Nanobody design against a Holliday junction resolvase

The target is a Holliday junction resolvase, an enzyme that cuts four-way DNA junctions. The nanobody's site is a mostly helical surface, bordered by a strand and a loop, where charged and hydrophobic side chains lie close together.

Target sequence: MKLIIQGELPDLNKIINVSKRHYMEYRNLKKEYTDLVTWLAKGKGKFSKIDLDITWYCKNKRKDKDNIAVGIKFILDGLVEAKVIKNDGWKEVNNFKHIFKVDKDNPRIEVEITEVTE

Starting nanobody sequence: QVQLQESGGGLVQPGGSLRLSCAASGFTLSGYSMSWVRQAPEKGLEWVSTIFWYLEARYYKDSVKGRFTVSRDNAKNTLYLQMNSLKPEDAAQYYCARIPSGISPFEGVKFDLRGQGTQVTVSS

Predicted structure:
Amino acid sequence: MKLIIQGELPDLNKIINVSKRHYMEYRNLKKEYTDLVTWLAKGKGKFSKIDLDITWYCKNKRKDKDNIAVGIKFILDGLVEAKVIKNDGWKEVNNFKHIFKVDKDNPRIEVEITEVTE
Amino acid sequence: QVQLQESGGGLVQPGGSLRLSCAASGFTLSGYSMSWVRQAPEKGLEWVSTIFWYLEARYYKDSVKGRFTVSRDNAKNTLYLQMNSLKPEDAAQYYCARIPSGISPFEGVKFDLRGQGTQVTVSS
Repeated sequence: MKLIIQGELPDLNKIINVSKRHYMEYRNLKKEYTDLVTWLAKGKGKFSKIDLDITWYCKNKRKDKDNIAVGIKFILDGLVEAKVIKNDGWKEVNNFKHIFKVDKDNPRIEVEITEVTE
Repeated sequence: QVQLQESGGGLVQPGGSLRLSCAASGFTLSGYSMSWVRQAPEKGLEWVSTIFWYLEARYYKDSVKGRFTVSRDNAKNTLYLQMNSLKPEDAAQYYCARIPSGISPFEGVKFDLRGQGTQVTVSS
């Protein structure tokens, strides 16, 4: 199963800045991006336990990788809401991997989801 | 005082192109996710395209992917829809719509502000 999220997800700095202005602004931002991932994942499968391979195609190298990787929060929340997995705990999420590349002309996030049968 | 005004509709032959504009007044367009929706005769509103406020991610209904492009010009406070390779099925009244914070712009056609629309007609 593969998802492609166009553009970027909110990074840690954006989340902190929005949260400092108003808690409701963060809540709204989280809902918007969770709903985006939910919509992209809807009807794409149902799994008990998964691995995630996430490739971040960044516009440039200006943001730190760990700040970018915080965006996995929206991916996992969206997968739960779309019922691809029941929850995002240890039972349902085995491992995840982050790979970072640059694609100035087509920034995006590619999420490869593999069922774990151990 | 808060308004959206669509323009650029008209009559075009199949395979033709149109560029719709949506001028915003009374608020800053770039602070909101914005959608294009359309309504054909005897049908409800149909979602066409969305541009997200934060990262400008662009999403399209499957039937218009590759033919339509949503964009905005923040200096002019204006949203655009470039429509290429138009088909008879695209004929409709087109509206731009502002998506309130915390509301999903996908399916359900939810918004807090819409213009009066601009008519797109496709006929040979």

Residues are numbered sequentially along each chain, without an antibody numbering scheme. All structures and binding outcomes are predictions about the interface, and none rests on experiment.

At the start, the binder's CDR2 loop supplies much of the contact. Its Phe52, Trp53 and Tyr54 cover a target patch that includes Lys14, Leu29, Glu32 and Tyr33, while its Leu55 and Tyr59 reach the target's Glu8 and Gln6, respectively. Framework Trp47 and CDR3 Phe106 meet target Trp39. Each variant is built on and compared with the best design so far, called the reference.

1. Leucine in place of Phe52 in CDR2 leaves predicted binding about the same. The phenylalanine rests against target Glu32, Tyr33 and Leu36. The variant cannot be placed reliably on the target, so it is unclear whether the smaller leucine covers that patch. Phe52 stays.

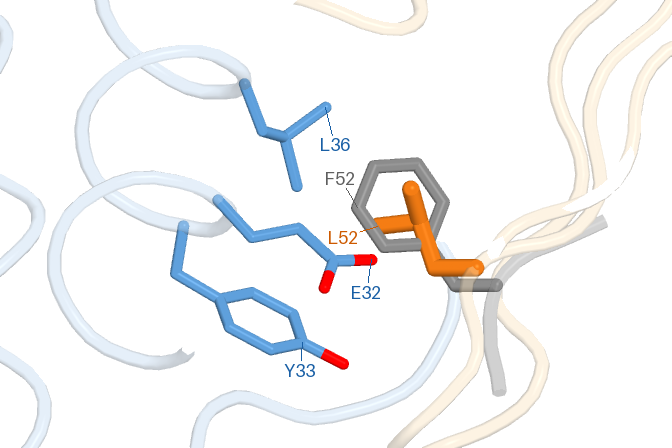
Leucine in place of binder Phe52, with the old side chain in gray, the new one in orange and target Glu32, Tyr33 and Leu36 in blue. The close-ups each come from a single predicted structure, whose polar contacts are dashed; the text follows the consensus of the predictions, so the two can differ.

2. Glycine in place of Ala57 in CDR2 is predicted to strengthen binding. Alanine only grazes target Gln6, and glycine lightly touches both Gln6 and Gly7. So small a difference explains little, although losing the methyl group may let the loop settle more easily beside the target strand. This variant becomes the reference.

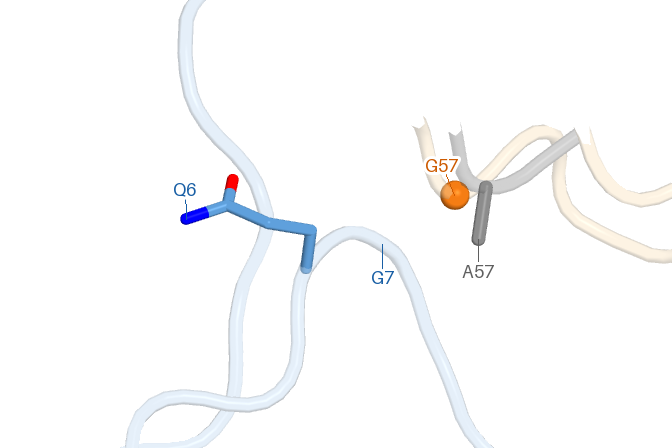
Glycine in place of binder Ala57, beside target Gln6 and Gly7.

3. Valine in place of Phe52 and phenylalanine in place of Tyr59 in CDR2, with arginine in place of Phe106 in CDR3, are expected to reduce affinity sharply. The original rings together cover target Tyr33, Leu36 and Trp39, and binder Tyr59 hydrogen-bonds to the backbone of target Gln6. The variant has no dependable modelled position. Less hydrophobic bulk, a missing hydroxyl and a charge near a nonpolar patch could each contribute. None of the mutations is kept.

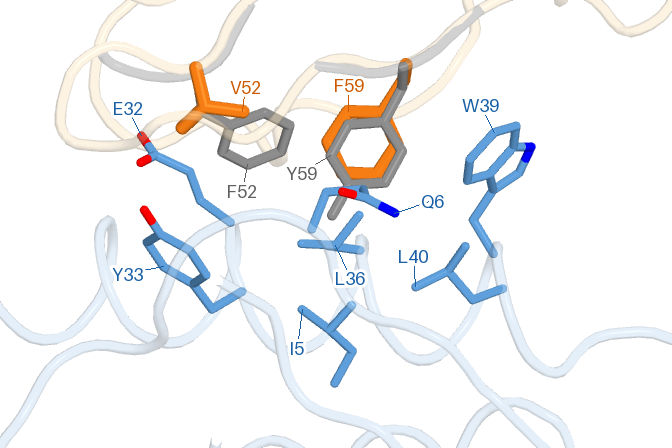
Phenylalanine in place of binder Tyr59 and valine in place of Phe52, laid onto the earlier pose near target Gln6, Tyr33, Leu36 and Trp39.

4. Isoleucine in place of Leu55 in CDR2 comes out roughly level in the prediction. Its contacts slide from target Glu8 and Leu9 to Gly7 and Glu8, and binder Tyr54 loses a backbone hydrogen bond to target Tyr33. Either hydrophobic isomer seems acceptable beside this target loop, and the reference is unchanged.

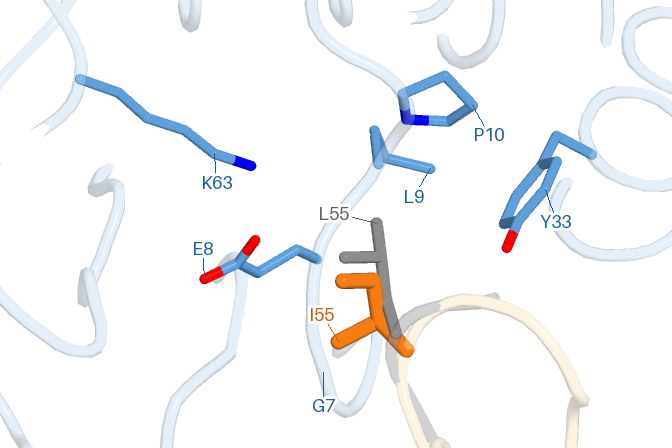
Isoleucine in place of binder Leu55, with target Gly7, Glu8, Leu9 and Tyr33.

5. Leucine in place of Phe52, now with Gly57 present, is predicted to weaken binding. In this reference the ring lies against target Tyr33 and Leu36. Leucine again leaves the binder's placement uncertain, so the contacts cannot explain why a previously neutral mutation now carries a cost. It is dropped.

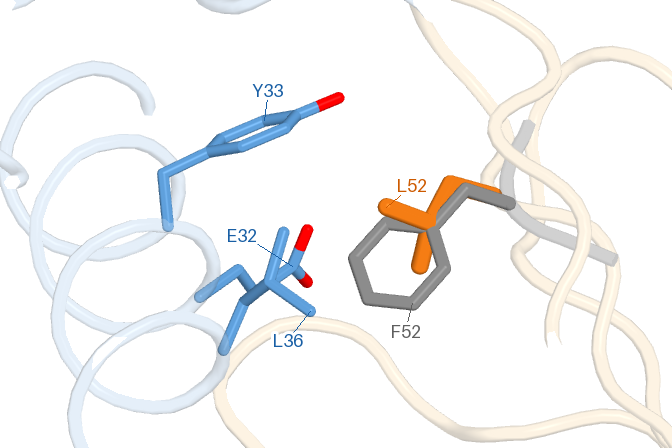
Leucine in place of binder Phe52, near target Glu32, Tyr33 and Leu36.

6. Leucine in place of Trp53 and isoleucine in place of Leu55 in CDR2, with glycine in place of Ile103 in CDR3, are expected to help. The binder shifts on the target. Its Trp53 touches target Leu29 and hydrogen-bonds to Glu32, whereas Leu53 holds that glutamate through the backbone. Binder Ile55 leaves target Glu8 and Leu9 for Glu32, Tyr33 and Leu36, and both its backbone and CDR1 Ser33 hydrogen-bond to Glu32. Binder Tyr54 moves from target Pro10 and Lys14 to Asn28 and Leu29, while position 103 remains peripheral. Surrounding the carboxylate with hydrogen-bond donors plausibly accounts for the gain, but no single mutation can be credited. All three are carried forward.

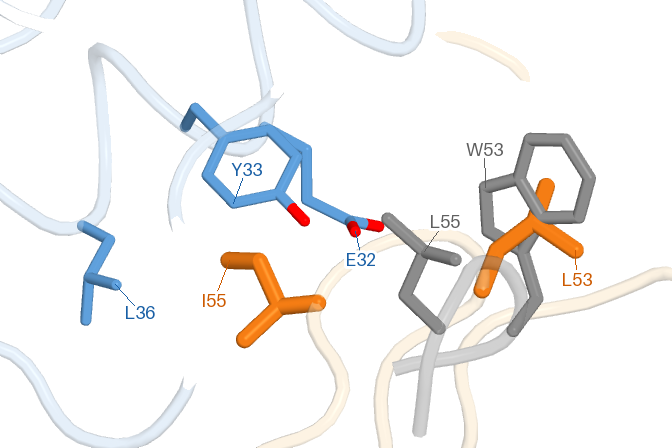
Isoleucine in place of binder Leu55 and leucine in place of Trp53, with the old binder laid onto the new pose by target Glu32, Tyr33 and Leu36.

7. Asparagine in place of Ser104 in CDR3 is expected to enhance affinity. Serine hydrogen-bonds to target Asp35, whereas asparagine simply lies against it. Nearby, binder Gly102 gains a backbone hydrogen bond to target Lys31, so the benefit may come from how the whole loop sits. Asn104 joins the reference.

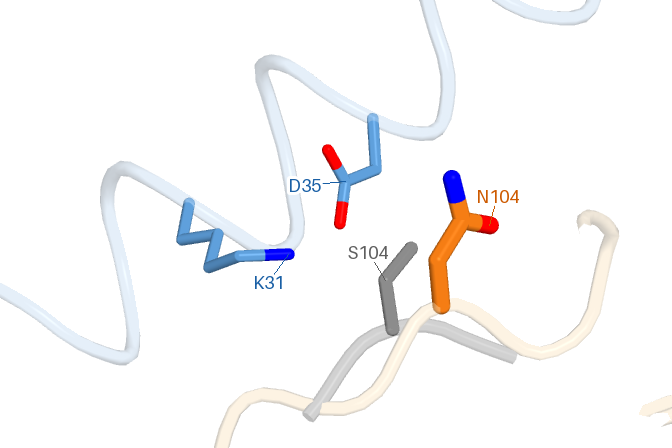
Asparagine in place of binder Ser104, next to target Lys31 and Asp35.

8. With tyrosine in place of Phe106 in CDR3, the variant comes out behind in the prediction. The ring keeps target Leu36 and Trp39 and adds Asp35. Binder Tyr54 also reaches target Glu25, and binder Glu107 forms a salt bridge with target Lys42. These added contacts do not explain the decline, though a hydroxyl may be costly to bury at a hydrophobic patch. Phe106 is retained.

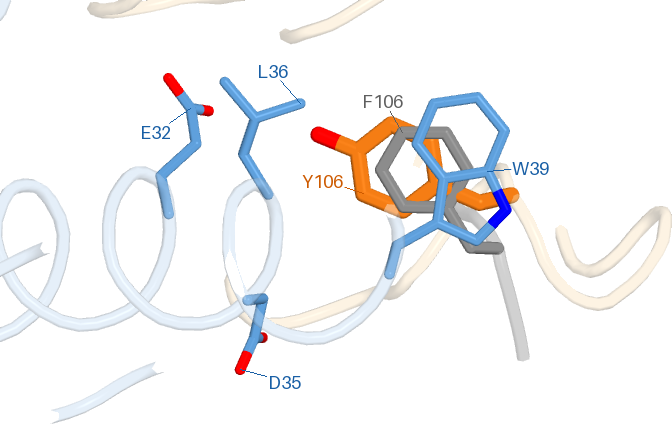
Tyrosine in place of binder Phe106, with target Asp35, Leu36 and Trp39.

9. Proline in place of Ser101 in CDR3 comes out ahead in the prediction. Serine has no consistent contact with the target, and proline only brushes target Asn28, while binder Tyr54 gains contact with target Glu25. Because proline restricts the backbone, it may act by steadying a useful loop shape. The variant is the new reference.

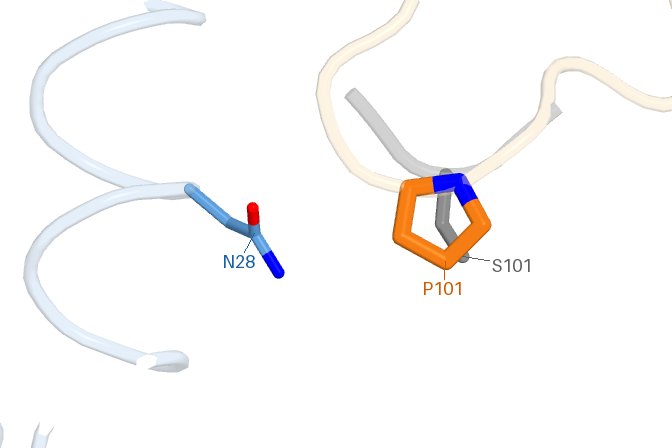
Proline in place of binder Ser101, near target Asn28.

10. Leucine in place of Tyr54 in CDR2 is expected to hurt. Tyrosine lies along target Glu25, Asn28, Leu29 and Glu32, with backbone hydrogen bonds to Glu32 and Tyr33. Leucine instead touches target Lys14 and Tyr33, and binder Ser33 loses its bond to target Glu32. The large, polar-tipped ring appears to help position CDR2 along the helix, and it stays.

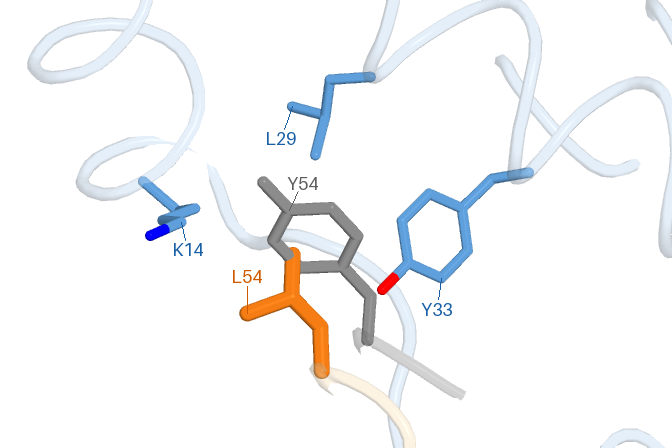
Leucine in place of binder Tyr54, with the old binder laid onto the new pose by target Lys14, Leu29 and Tyr33.

11. Proline in place of Gly108 in CDR3 makes little difference to predicted affinity. Neither residue engages the target consistently. Binder Phe106 loses a contact with target Asp35, apparently at little cost, and the reference keeps glycine.

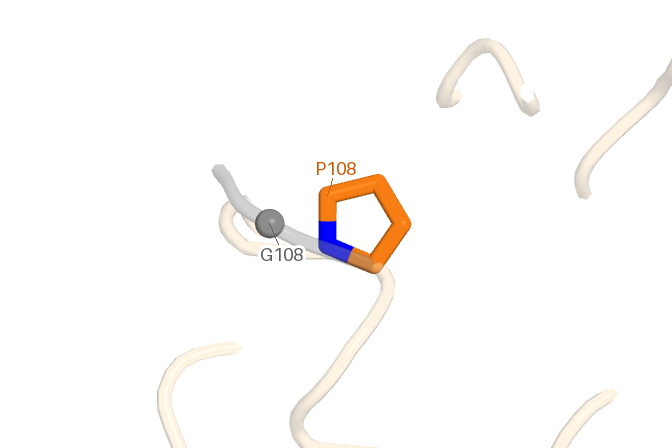
Proline in place of binder Gly108, with no target residue close enough to be drawn.

12. Aspartate in place of Gly102 in CDR3 is predicted to weaken binding. Glycine's backbone hydrogen-bonds to target Lys31. Aspartate makes only glancing contact with that lysine and no salt bridge, despite its opposite charge, and the backbone bond passes to binder Gly103. The loop may favor a conformation that glycine adopts more easily. Gly102 remains.

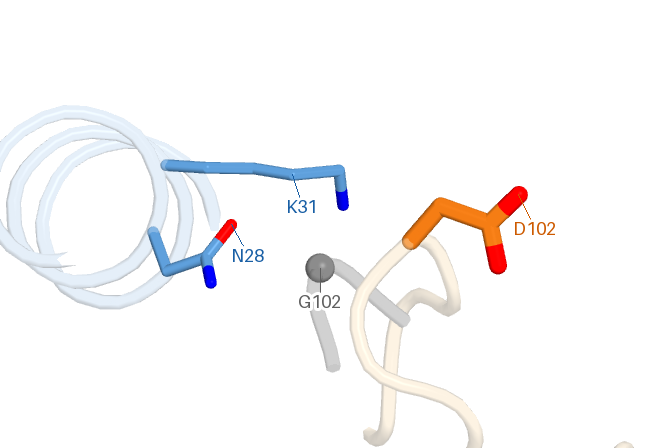
Aspartate in place of binder Gly102, beside target Asn28 and Lys31.

13. Asparagine in place of Leu53 and tryptophan in place of Glu56 in CDR2, with tyrosine in place of Gly103 in CDR3, come out far behind in the prediction. Binder Glu56 has a salt bridge with target Lys59 but also sits near the like charge of target Glu8; tryptophan has neither interaction and just skims target Gly7. Position 53 still grazes target Glu32, Tyr103 finds no lasting contact, and binder Tyr54 loses target Glu25. The bulky additions may disturb the loops, though their effects cannot be separated. The variant is discarded.

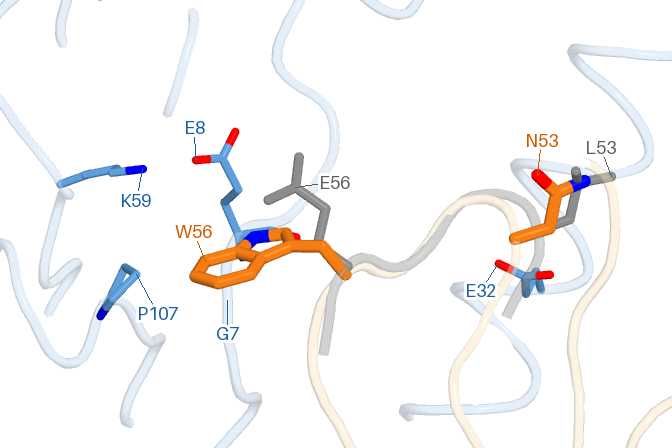
Tryptophan in place of binder Glu56 and asparagine in place of Leu53, with target Gly7, Glu8, Glu32 and Lys59.

14. Leucine in place of Phe52 and valine in place of Leu53 in CDR2, with serine in place of Glu107 in CDR3, are expected to reduce affinity. Position 52 adds target Tyr33 to its contact with Glu32, while positions 53 and 107 still make little or no contact. Binder Tyr54 gains target Val18 and trades a backbone bond to Tyr33 for one to Lys14. Binder Ile55 gives up target Glu32 and Leu36 for Pro10. These mixed changes identify no clear cause, and the reference stands.

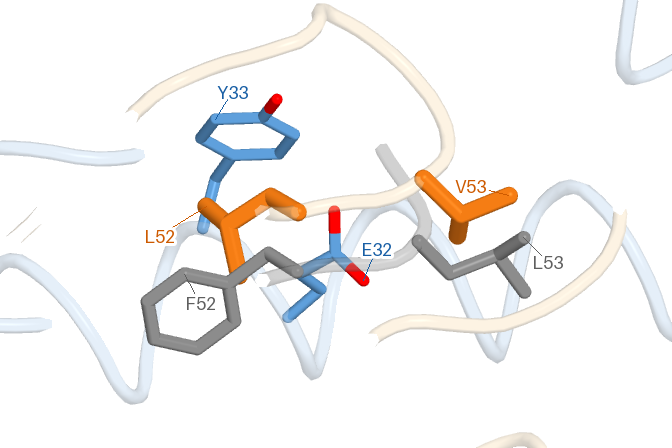
Leucine in place of binder Phe52 and valine in place of Leu53, by target Glu32 and Tyr33.

15. A variant with leucine in place of Phe52, asparagine in place of Glu56 and serine in place of CDR3 Pro105 is predicted to bind more weakly. Leu52 again touches target Glu32 and Tyr33. Asn56 loses both the attraction and the repulsion of the glutamate, and position 105 has no regular partner in either form. Binder Tyr54 gains target Val18 and hydrogen bonds to Lys14 and Glu25, but loses packing against Glu25 and Glu32 and its bond to Tyr33. Those losses may outweigh the gains. Nothing is carried forward.

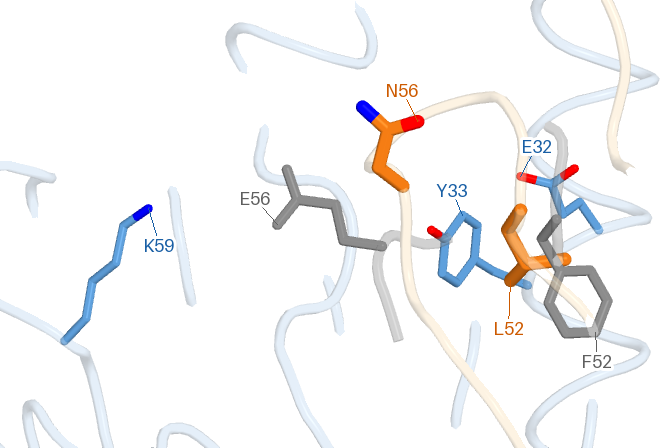
Leucine in place of binder Phe52 and asparagine in place of Glu56, with target Glu32, Tyr33 and Lys59.

16. Leucine in place of Phe52 and glycine in place of Glu56 in CDR2, with valine in place of Ile99 and glycine in place of Lys110 in CDR3, are predicted to strengthen binding. Leu52 meets target Glu32 and Tyr33. Gly56 lightly touches target Tyr33, shedding both the repulsion from Glu8 and the bridge to Lys59. Binder Tyr54 again gains target Val18 and bonds to Lys14 and Glu25 while losing its bond to Tyr33, but here stays against Glu32. Binder Ile55 leaves target Glu32 and Leu36. A more flexible CDR2 may accommodate this arrangement, though positions 99 and 110, which lack persistent contacts, could act indirectly. All four mutations enter the reference.

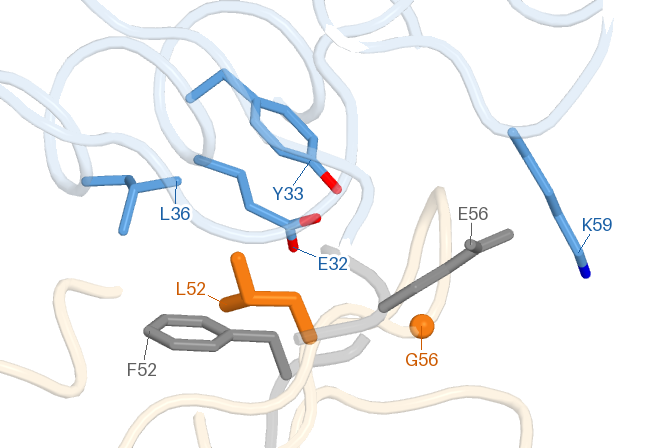
Leucine in place of binder Phe52 and glycine in place of Glu56, with target Glu32, Tyr33, Leu36 and Lys59.

17. Aspartate in place of Tyr54 is expected to hurt severely. Tyrosine's broad contact with target Val18, Asn28, Leu29 and Glu32, along with its hydrogen bonds, gives way to a salt bridge with target Lys14. The binder shifts and gains backbone bonds to target Gln6 and Glu8, but its Ser33 and Leu52 lose target Glu32 and its Trp47 loses target Trp39. The new polar contacts seem a poor substitute for the ring's coverage. Tyr54 is kept.

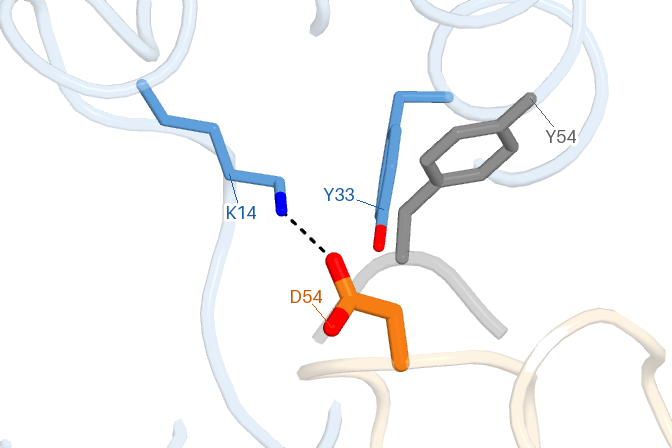
Aspartate in place of binder Tyr54, with the old binder laid onto the new pose by target Lys14 and Tyr33.

Variant 16 is the best design overall. It comes out far ahead of the start in the prediction, with a confidently modelled interface. Its accumulated mutations give Leu52, Leu53, Ile55, Gly56 and Gly57 in CDR2, and Val99, Pro101, Gly103, Asn104 and Gly110 in CDR3.

Final nanobody sequence: QVQLQESGGGLVQPGGSLRLSCAASGFTLSGYSMSWVRQAPEKGLEWVSTILLYIGGRYYKDSVKGRFTVSRDNAKNTLYLQMNSLKPEDAAQYYCARVPPGGNPFEGVGFDLRGQGTQVTVSS

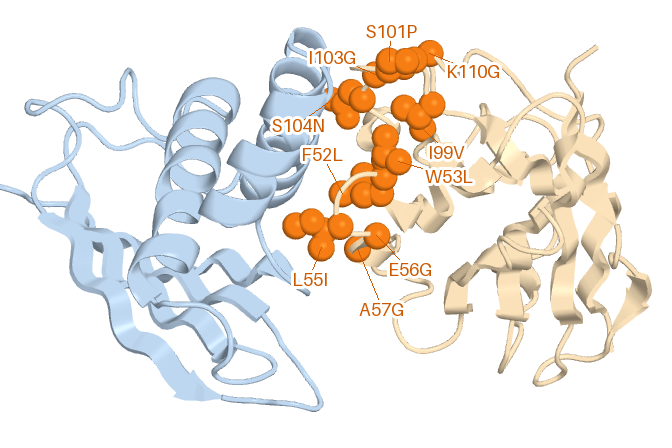
The whole final complex, with the target in pale blue, the binder in pale orange and side chains that differ from the start as orange spheres.

The predictions favor a binder that surrounds target Glu32 with hydrogen bonds, here from binder Ser33 and the backbone at positions 53 and 54. They favor tyrosine at 54, spanning target Val18, Asn28 and Leu29 and bonding to Glu25. Hydrophobic side chains at binder positions 52 and 55 cover target Tyr33 and the neighboring loop, although leucine and isoleucine there come out ahead only alongside other mutations. Binder Trp47, Tyr59 and Phe106 provide aromatic cover for target Leu36 and Trp39, with Tyr59 also bonding to the backbone of target Gln6.

Around these contacts, the predictions favor glycine at binder positions 57 and 102, proline at 101, and asparagine at 104 against target Asp35. They argue against leucine or aspartate at 54, a hydroxyl on the ring at 106, and aspartate at 102, even with a target lysine nearby. Changing the aromatics at 52, 59 and 106 together also fares poorly, as does the combination that puts large rings at 56 and 103 with asparagine at 53.